# A nanobody against flagellar protein FliS

The target is the flagellar protein FliS from Pseudolabrys.

Target sequence: MAQQATHSMVASIYRTTAATTSPLAGVVMLYDRVIQELSRTVAALEHKRLDQAFGHLEAATTILRGLCHNLNFDKGGAVAEHMRDTYVRLILSALHSLGKPDAIARFNKLIVAVTDLRDAWADVRVQQAKATAERG

Starting nanobody: EVQLLESGGGLVQPGGSLRLSCAASGRISSLLAMAWFRQAPGKERELVSEISSDGYTYYADSVKGRFTISRDNSKNTLYLQMNSLKPEDTAVYYCNARAVRRREYVQYWGQGTLVTVSS

Backbone model:
Amino acid sequence: MAQQATHSMVASIYRTTAATTSPLAGVVMLYDRVIQELSRTVAALEHKRLDQAFGHLEAATTILRGLCHNLNFDKGGAVAEHMRDTYVRLILSALHSLGKPDAIARFNKLIVAVTDLRDAWADVRVQQAKATAERG
Amino acid sequence: EVQLLESGGGLVQPGGSLRLSCAASGRISSLLAMAWFRQAPGKERELVSEISSDGYTYYADSVKGRFTISRDNSKNTLYLQMNSLKPEDTAVYYCNARAVRRREYVQYWGQGTLVTVSS
Repeated sequence: MAQQATHSMVASIYRTTAATTSPLAGVVMLYDRVIQELSRTVAALEHKRLDQAFGHLEAATTILRGLCHNLNFDKGGAVAEHMRDTYVRLILSALHSLGKPDAIARFNKLIVAVTDLRDAWADVRVQQAKATAERG
Repeated sequence: EVQLLESGGGLVQPGGSLRLSCAASGRISSLLAMAWFRQAPGKERELVSEISSDGYTYYADSVKGRFTISRDNSKNTLYLQMNSLKPEDTAVYYCNARAVRRREYVQYWGQGTLVTVSS
């Protein structure tokens, strides 16, 4: 899931940049906040604080919904549609994981997946900056 | 392998202050956050405070306004300034670092430093 999305994002920098209405630095920052909230969900679960785990999970999924809302389907096309599907799957997987006996393992994998996506957006930002400098 | 070493624990009277330090043996690649956890006798280990790699901080409600987390990147050192200490703060305090390396979520833990708040 995240590995395939990561590969597609790098390969189509122009469509990827156009797929969001947000500045790329802001997208990366929001991904970092999702990762931190998921990490706190894991910590709360590890230490048997389900009340705290639920609160951190809600914060993470709220950010993911915001990222989804900021997608630009008109200009982003297939990349925007792929990202919407990815955000929906991440949200559903996160919510479904909370009640599972292997919840911590599931959230650890989600942290890795979101980190892969975060790194892909950071790379798109770097490539965008290079393209702008070369035109200038 | 990265190692974390805590220092600064000790015995202090209620209302006193302590500053905990955690030195990392080297740079932690792809660091997500560093944190302080504590474990009081007979209780579960709990998150006290966390600072993300980009400087964003989190505090447990029980320590908000009394504890301050900070990090000195040039020294690979995490700090916890603990003011207005209470007997309830008595615990072993552990330094923790969290990262994603080679597509794996990993944690590093120190061995802990004891803080005792007693009259």

The site is mostly helical, spanning M29 to H56 and N108 to D119 of FliS. Every structure and binding outcome here is a prediction, with no affinity measurements behind it.

Each step edits the template, meaning the best design so far, and is compared with it. Edited positions belong to the nanobody and are numbered sequentially along its chain, without an antibody numbering scheme.

## CDR2 and CDR3 on the helical face

Step 1. Nanobody Y56 rests against target R33, while R98 grazes target S39 and A43, and E104 grazes target V112. What follows from Y to D at position 56, R to K at 98 and E to T at 104?

Prediction: The variant ranks far worse, with no reliable pose. Aspartate could pair with R33, but probably cannot replace a ring's broad packing surface.

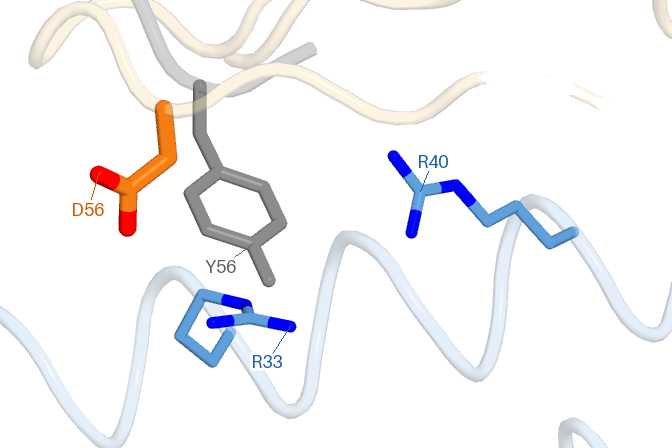
Y to D at position 56 near R33 and R40, with old side chains gray, new ones orange and target residues blue. In every panel, a dashed line is a polar contact in that particular model; a bond that most other predictions lack is treated as absent in the text.

Step 2. Y105 packs against target N108 and I111. How does Y to W at position 105 fare, together with Y to D at 56 and R to L at 98?

Prediction: These edits are expected to hurt greatly, and the pose is uncertain. Tryptophan may be too bulky, though either companion edit could be responsible.

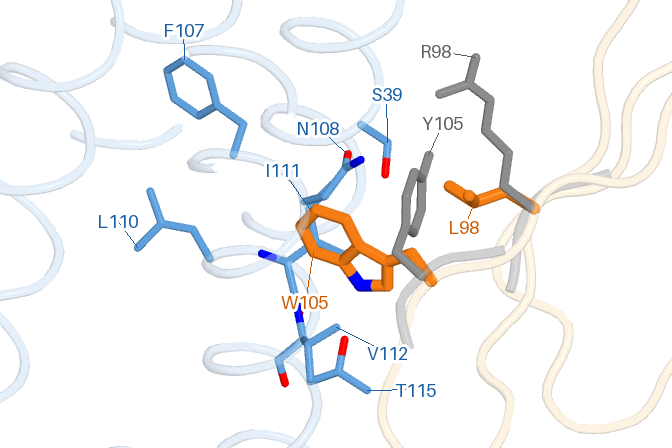
Y to W at 105 and R to L at 98, overlaid on the template pose near target S39, N108 and I111.

Step 3. S52 touches target Q36, and Q107 hydrogen-bonds to target E46. What about S to G at position 52 with Q to D at 107?

Prediction: The pair ranks far worse and has no dependable placement. Aspartate would bring negative charge toward E46, a plausible source of repulsion.

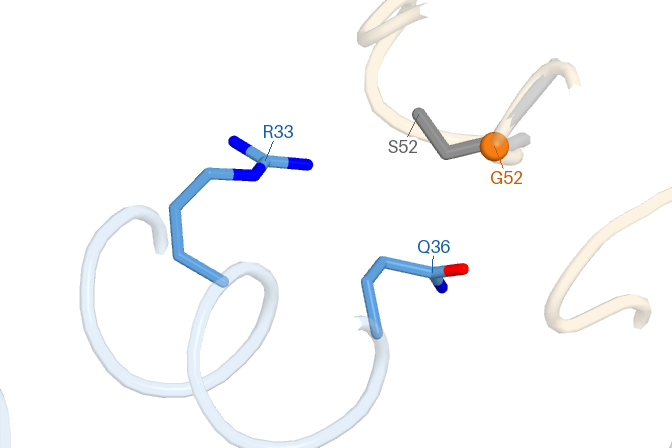
S to G at 52, overlaid on the template pose near target R33 and Q36.

Step 4. V100 packs against target T115. What happens with V to A at position 100, S to N at 52 and Y to Q at 56?

Prediction: The ranking falls sharply, leaving no trustworthy pose. Alanine and glutamine both give up nonpolar surface, which may loosen two loops at once.

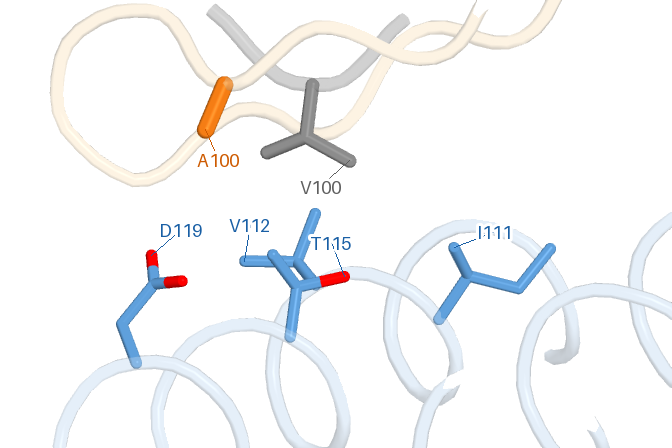
V to A at 100, near target V112 and T115.

Step 5. D54 forms a salt bridge with target R33 but lies near the negative target D32. How do D to E at position 54, S to K at 52 and V to H at 100 compare?

Prediction: They rank far worse, with the complex unresolved. All three side chains grow and may crowd the interface; lysine also adds positive charge near target R33.

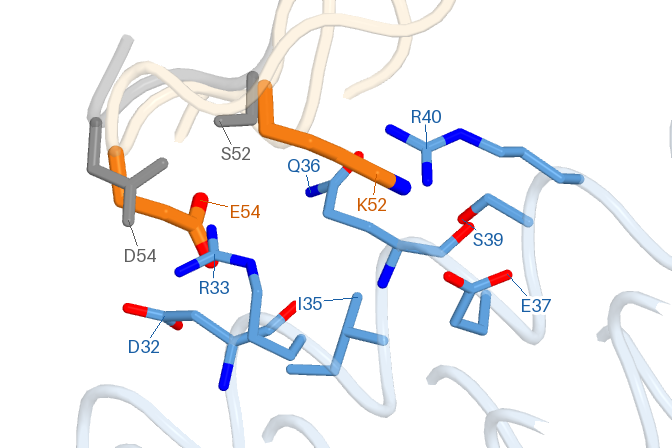
S to K at 52 and D to E at 54, overlaid on the template pose near target D32, R33 and Q36.

Step 6. Returning to that aspartate beside target D32 and R33, what comes of D to Y at position 54, R to K at 98 and E to K at 104?

Prediction: A large setback is expected, and no convincing pose emerges. Losing the R33 salt bridge may outweigh any relief from repulsion by D32.

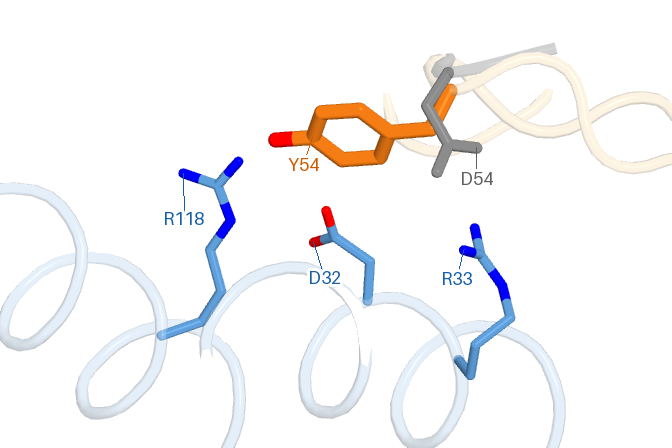
D to Y at 54, overlaid on the template pose near target D32 and R33.

## CDR1 and its neighboring loops

Step 7. L32 packs against target I35, and R103 against target Q3. What is the effect of L to V at position 32 with R to P at 103?

Prediction: The pair ranks better and becomes the template. V32 keeps the I35 contact, while P103 only brushes target V112. Nanobody R102 gains salt bridges to target D116 and D119, and Y105 a hydrogen bond to target S39. Proline may steady CDR3 in a suitable shape, but the two edits' contributions cannot be separated.

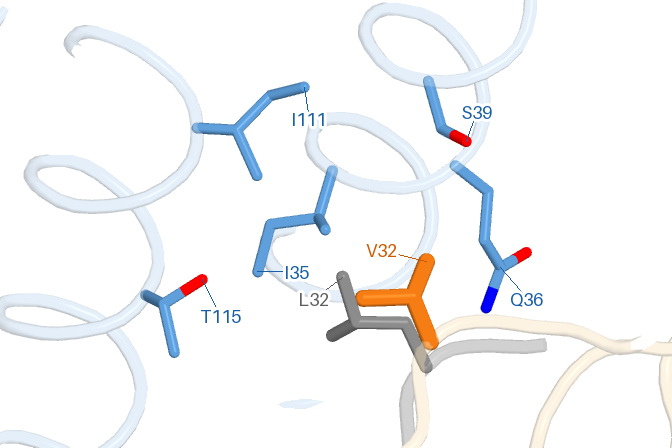
L to V at 32, near target I35 and Q36.

Step 8. S52 now hydrogen-bonds to target Q36, and V100 touches target V112 and T115. How do S to E at position 52 and V to Y at 100 fare?

Prediction: They are expected to hurt badly, with no settled pose. Both put large side chains where small ones fit, suggesting crowding.

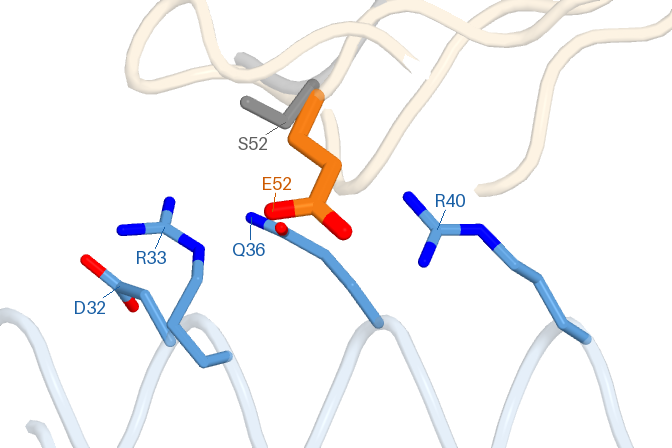
S to E at 52, overlaid on the template pose near target R33 and Q36.

Step 9. L31 and A99 make no consistent target contact, whereas Q107 bonds to target E46. What about L to I at position 31, A to L at 99 and Q to R at 107?

Prediction: This variant ranks far worse and cannot be placed reliably. The contacts do not explain why, since arginine could complement E46; altered loop shape is one possibility.

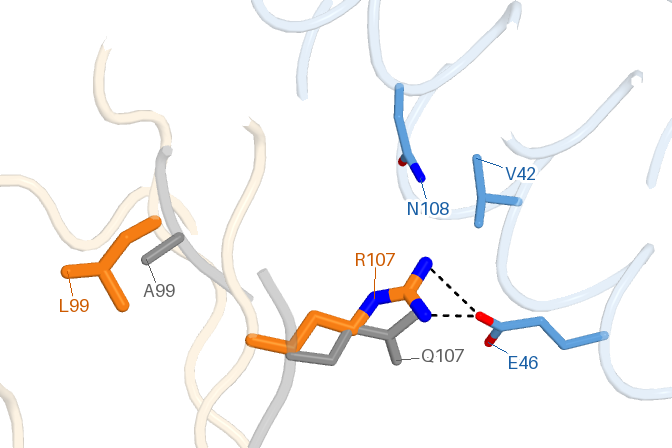
Q to R at 107 and A to L at 99, near target V42, E46 and N108.

Step 10. Y105 bonds to target S39 and packs against N108 and I111. What follows from Y to L at position 105 with S to T at 52, beside target Q36?

Prediction: The design ranks far worse, its pose in doubt. Leucine lacks tyrosine's ring and hydroxyl, and even threonine's extra methyl may fit poorly.

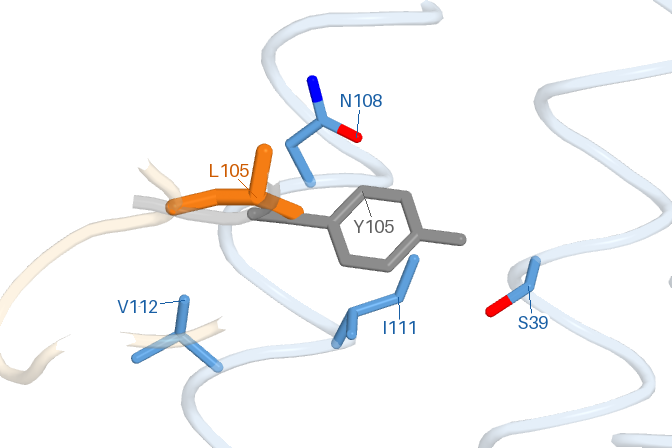
Y to L at 105, near target S39, N108 and I111.

## CDR2 around target R33 and R40

Step 11. Y56 lies against target R33, Y58 against target R40 and H56, and E104 grazes target V112. What happens with Y to I at position 56, Y to R at 58 and E to Q at 104?

Prediction: Heavy damage is expected, and no credible pose is found. Two rings that cover arginines disappear, and R58 may repel target R40.

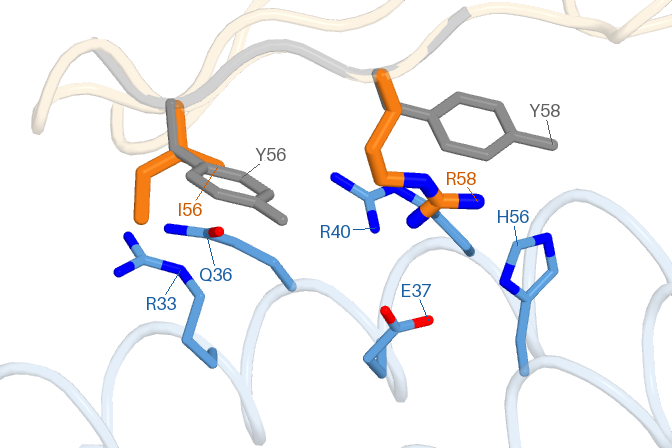
Y to R at 58 and Y to I at 56, overlaid on the template pose near target R33, R40 and H56.

Step 12. With S52 bonded to target Q36 and R98 skimming target S39 and A43, how do S to R at position 52 and R to L at 98 rank?

Prediction: Far worse, again without a reliable pose. Arginine is probably too large at 52, and leucine removes a positive charge near target E46.

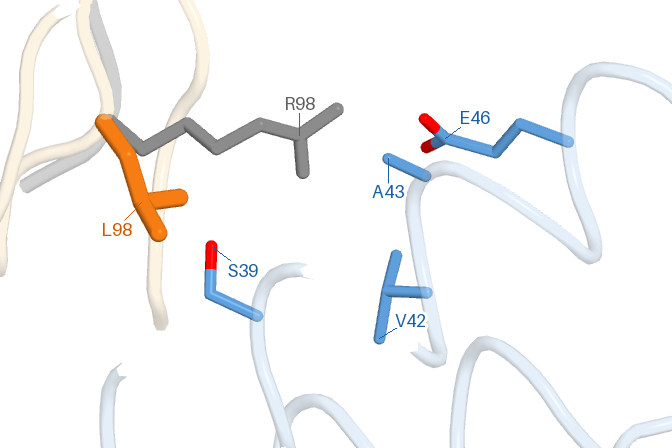
R to L at 98, overlaid on the template pose near target S39, A43 and E46.

Step 13. E50 packs against target R40 and forms a salt bridge with it, and Y58 touches the same arginine. What comes of E to L at position 50, Y to F at 58 and R to D at 98?

Prediction: The combination ranks far worse, with its placement unresolved. Leucine cannot form that bridge, and D98 may repel target E46.

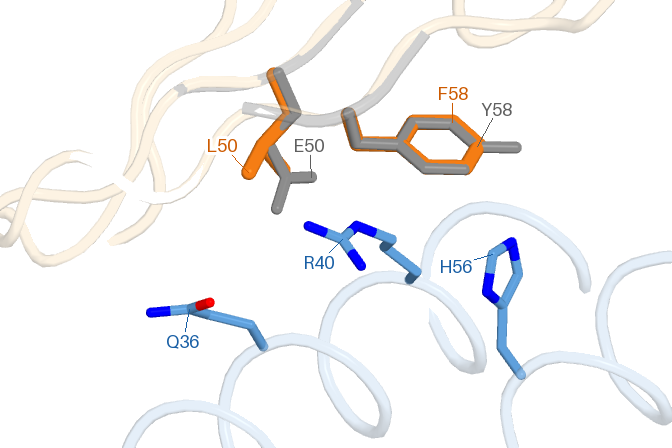
Y to F at 58 and E to L at 50, overlaid on the template pose near target R40 and H56.

Step 14. E50 and Y58 meet target R40, and S52 bonds to target Q36. What about E to D at position 50, S to G at 52 and Y to F at 58?

Prediction: These edits are expected to help greatly, and all three enter the template. D50 keeps the R40 bridge, F58 still packs against R40 and H56, and G52 hardly touches Q36. Nanobody D54 gains a hydrogen bond to Q36, while Y105 loses its bond to target S39.

Smaller side chains may let CDR2 settle closer while preserving charge and ring packing, though no edit earns individual credit. The result also points to the partner edits as the likelier problems in steps 3 and 13.

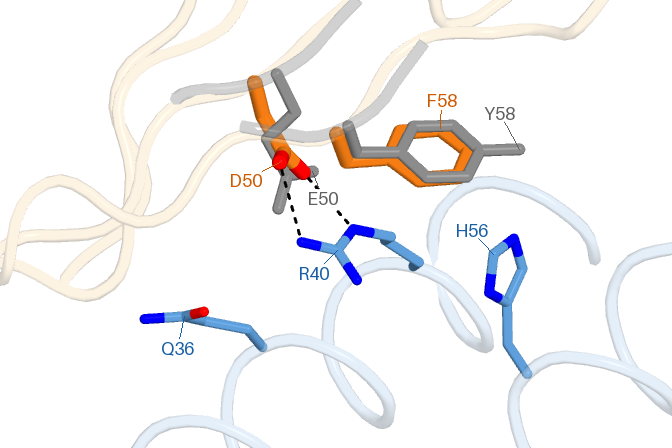
Y to F at 58 and E to D at 50, near target Q36, R40 and H56.

## The loops around target Q36 and E46

Step 15. V32 touches target I35 and Q36, and Q107 bonds to target E46. How do V to L at position 32 and Q to R at 107 compare?

Prediction: They rank worse. L32 keeps I35 and makes a backbone hydrogen bond with Q36, while R107 forms a salt bridge with E46 and bonds to target N108. However, nanobody L47 loses target R40, D54 loses its Q36 bond, and R98 loses a bond to the target S39 backbone. The larger residues may shift the interface, costing more than they add.

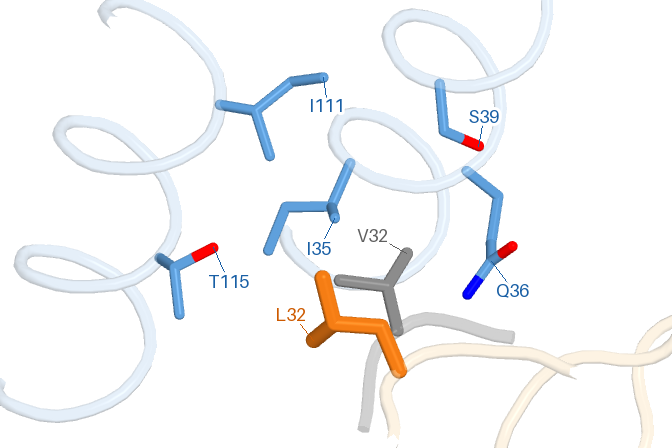
V to L at 32, near target I35 and Q36.

Step 16. In the template, R98 bonds to the target S39 backbone and pairs with target E46. What happens with R to L at position 98 and V to I at 32, beside target I35?

Prediction: The ranking drops steeply, and the pose becomes uncertain. Leucine's side chain can make neither polar contact, which is a likely contributor.

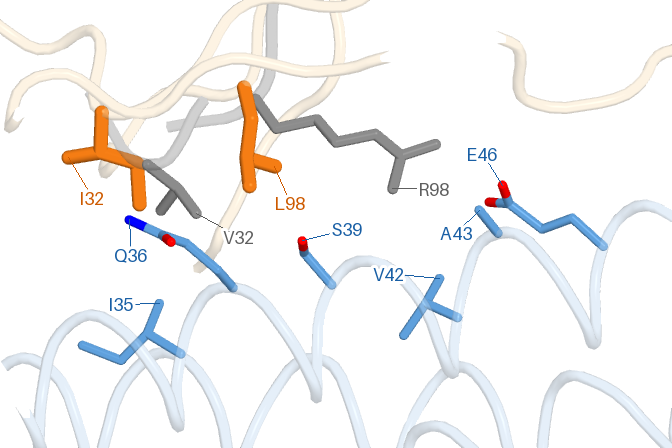
R to L at 98 and V to I at 32, overlaid on the template pose near target I35, S39 and E46.

Step 17. G52 only grazes target Q36, as P103 does target V112. What follows from G to E at position 52 and P to S at 103?

Prediction: The pair is expected to hurt severely, with no dependable pose. Glutamate may crowd CDR2, and serine may loosen CDR3.

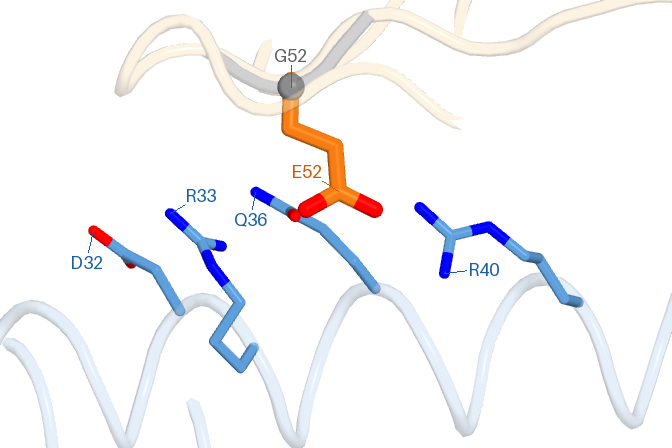
G to E at 52, overlaid on the template pose near target R33 and Q36.

Step 18. D54 engages target R33 and Q36, R98 target S39 and E46, and Y105 target N108 and I111. How do D to S at position 54, R to K at 98 and Y to M at 105 fare?

Prediction: They rank far worse. S54 touches target M29 and hydrogen-bonds to D32, K98 merely packs against S39, and M105 keeps tyrosine's partners. Nanobody D50 and Y56 gain bonds to Q36, but the salt bridges to target R33, E46 and K48 vanish, as does some packing. Those losses probably outweigh the gains.

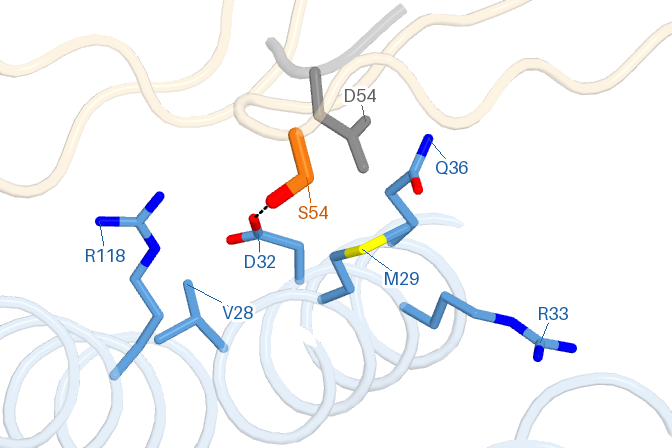
D to S at 54, near target M29, D32 and R33.

## The whole interface

The best design comes from step 14 and ranks far better than the start, with a confidently modelled interface. It carries L to V at position 32, E to D at 50, S to G at 52, Y to F at 58 and R to P at 103.

Final nanobody: EVQLLESGGGLVQPGGSLRLSCAASGRISSLVAMAWFRQAPGKERELVSDIGSDGYTFYADSVKGRFTISRDNSKNTLYLQMNSLKPEDTAVYYCNARAVRRPEYVQYWGQGTLVTVSS

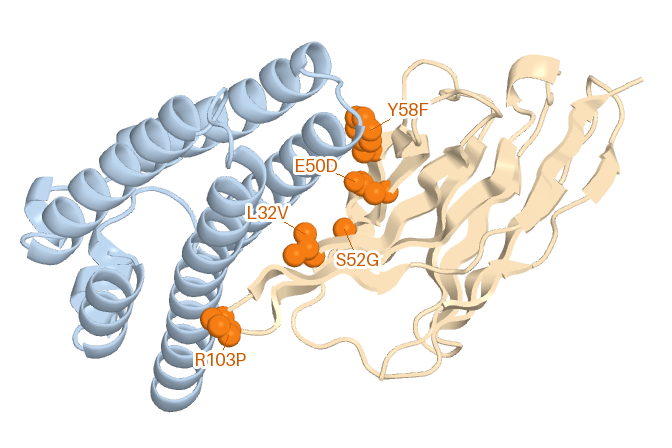
The final complex, with FliS pale blue, the nanobody pale orange and changed side chains as orange spheres.

The predictions favor complementary charges: nanobody D50 and D54 facing target R40 and R33, framework E44 facing target K48, R98 facing target E46, and R102 facing target D116 and D119. Neutral Q107 adds a hydrogen bond to E46.

For packing, they favor aromatic rings at nanobody positions 56, 58 and 105, against target R33, R40 and I111 respectively, and compact valines at 32 and 100, against target I35 and T115. Framework F37, R45 and L47 cover target A43, H47 and R40. Glycine at 52 and proline at 103 appear to suit the loops despite making little contact.

Because every edit comes with others, these preferences remain inferences. The predictions argue against anything larger than serine at 52, replacing R98, removing the aromatic rings, or giving up existing salt bridges for new local contacts.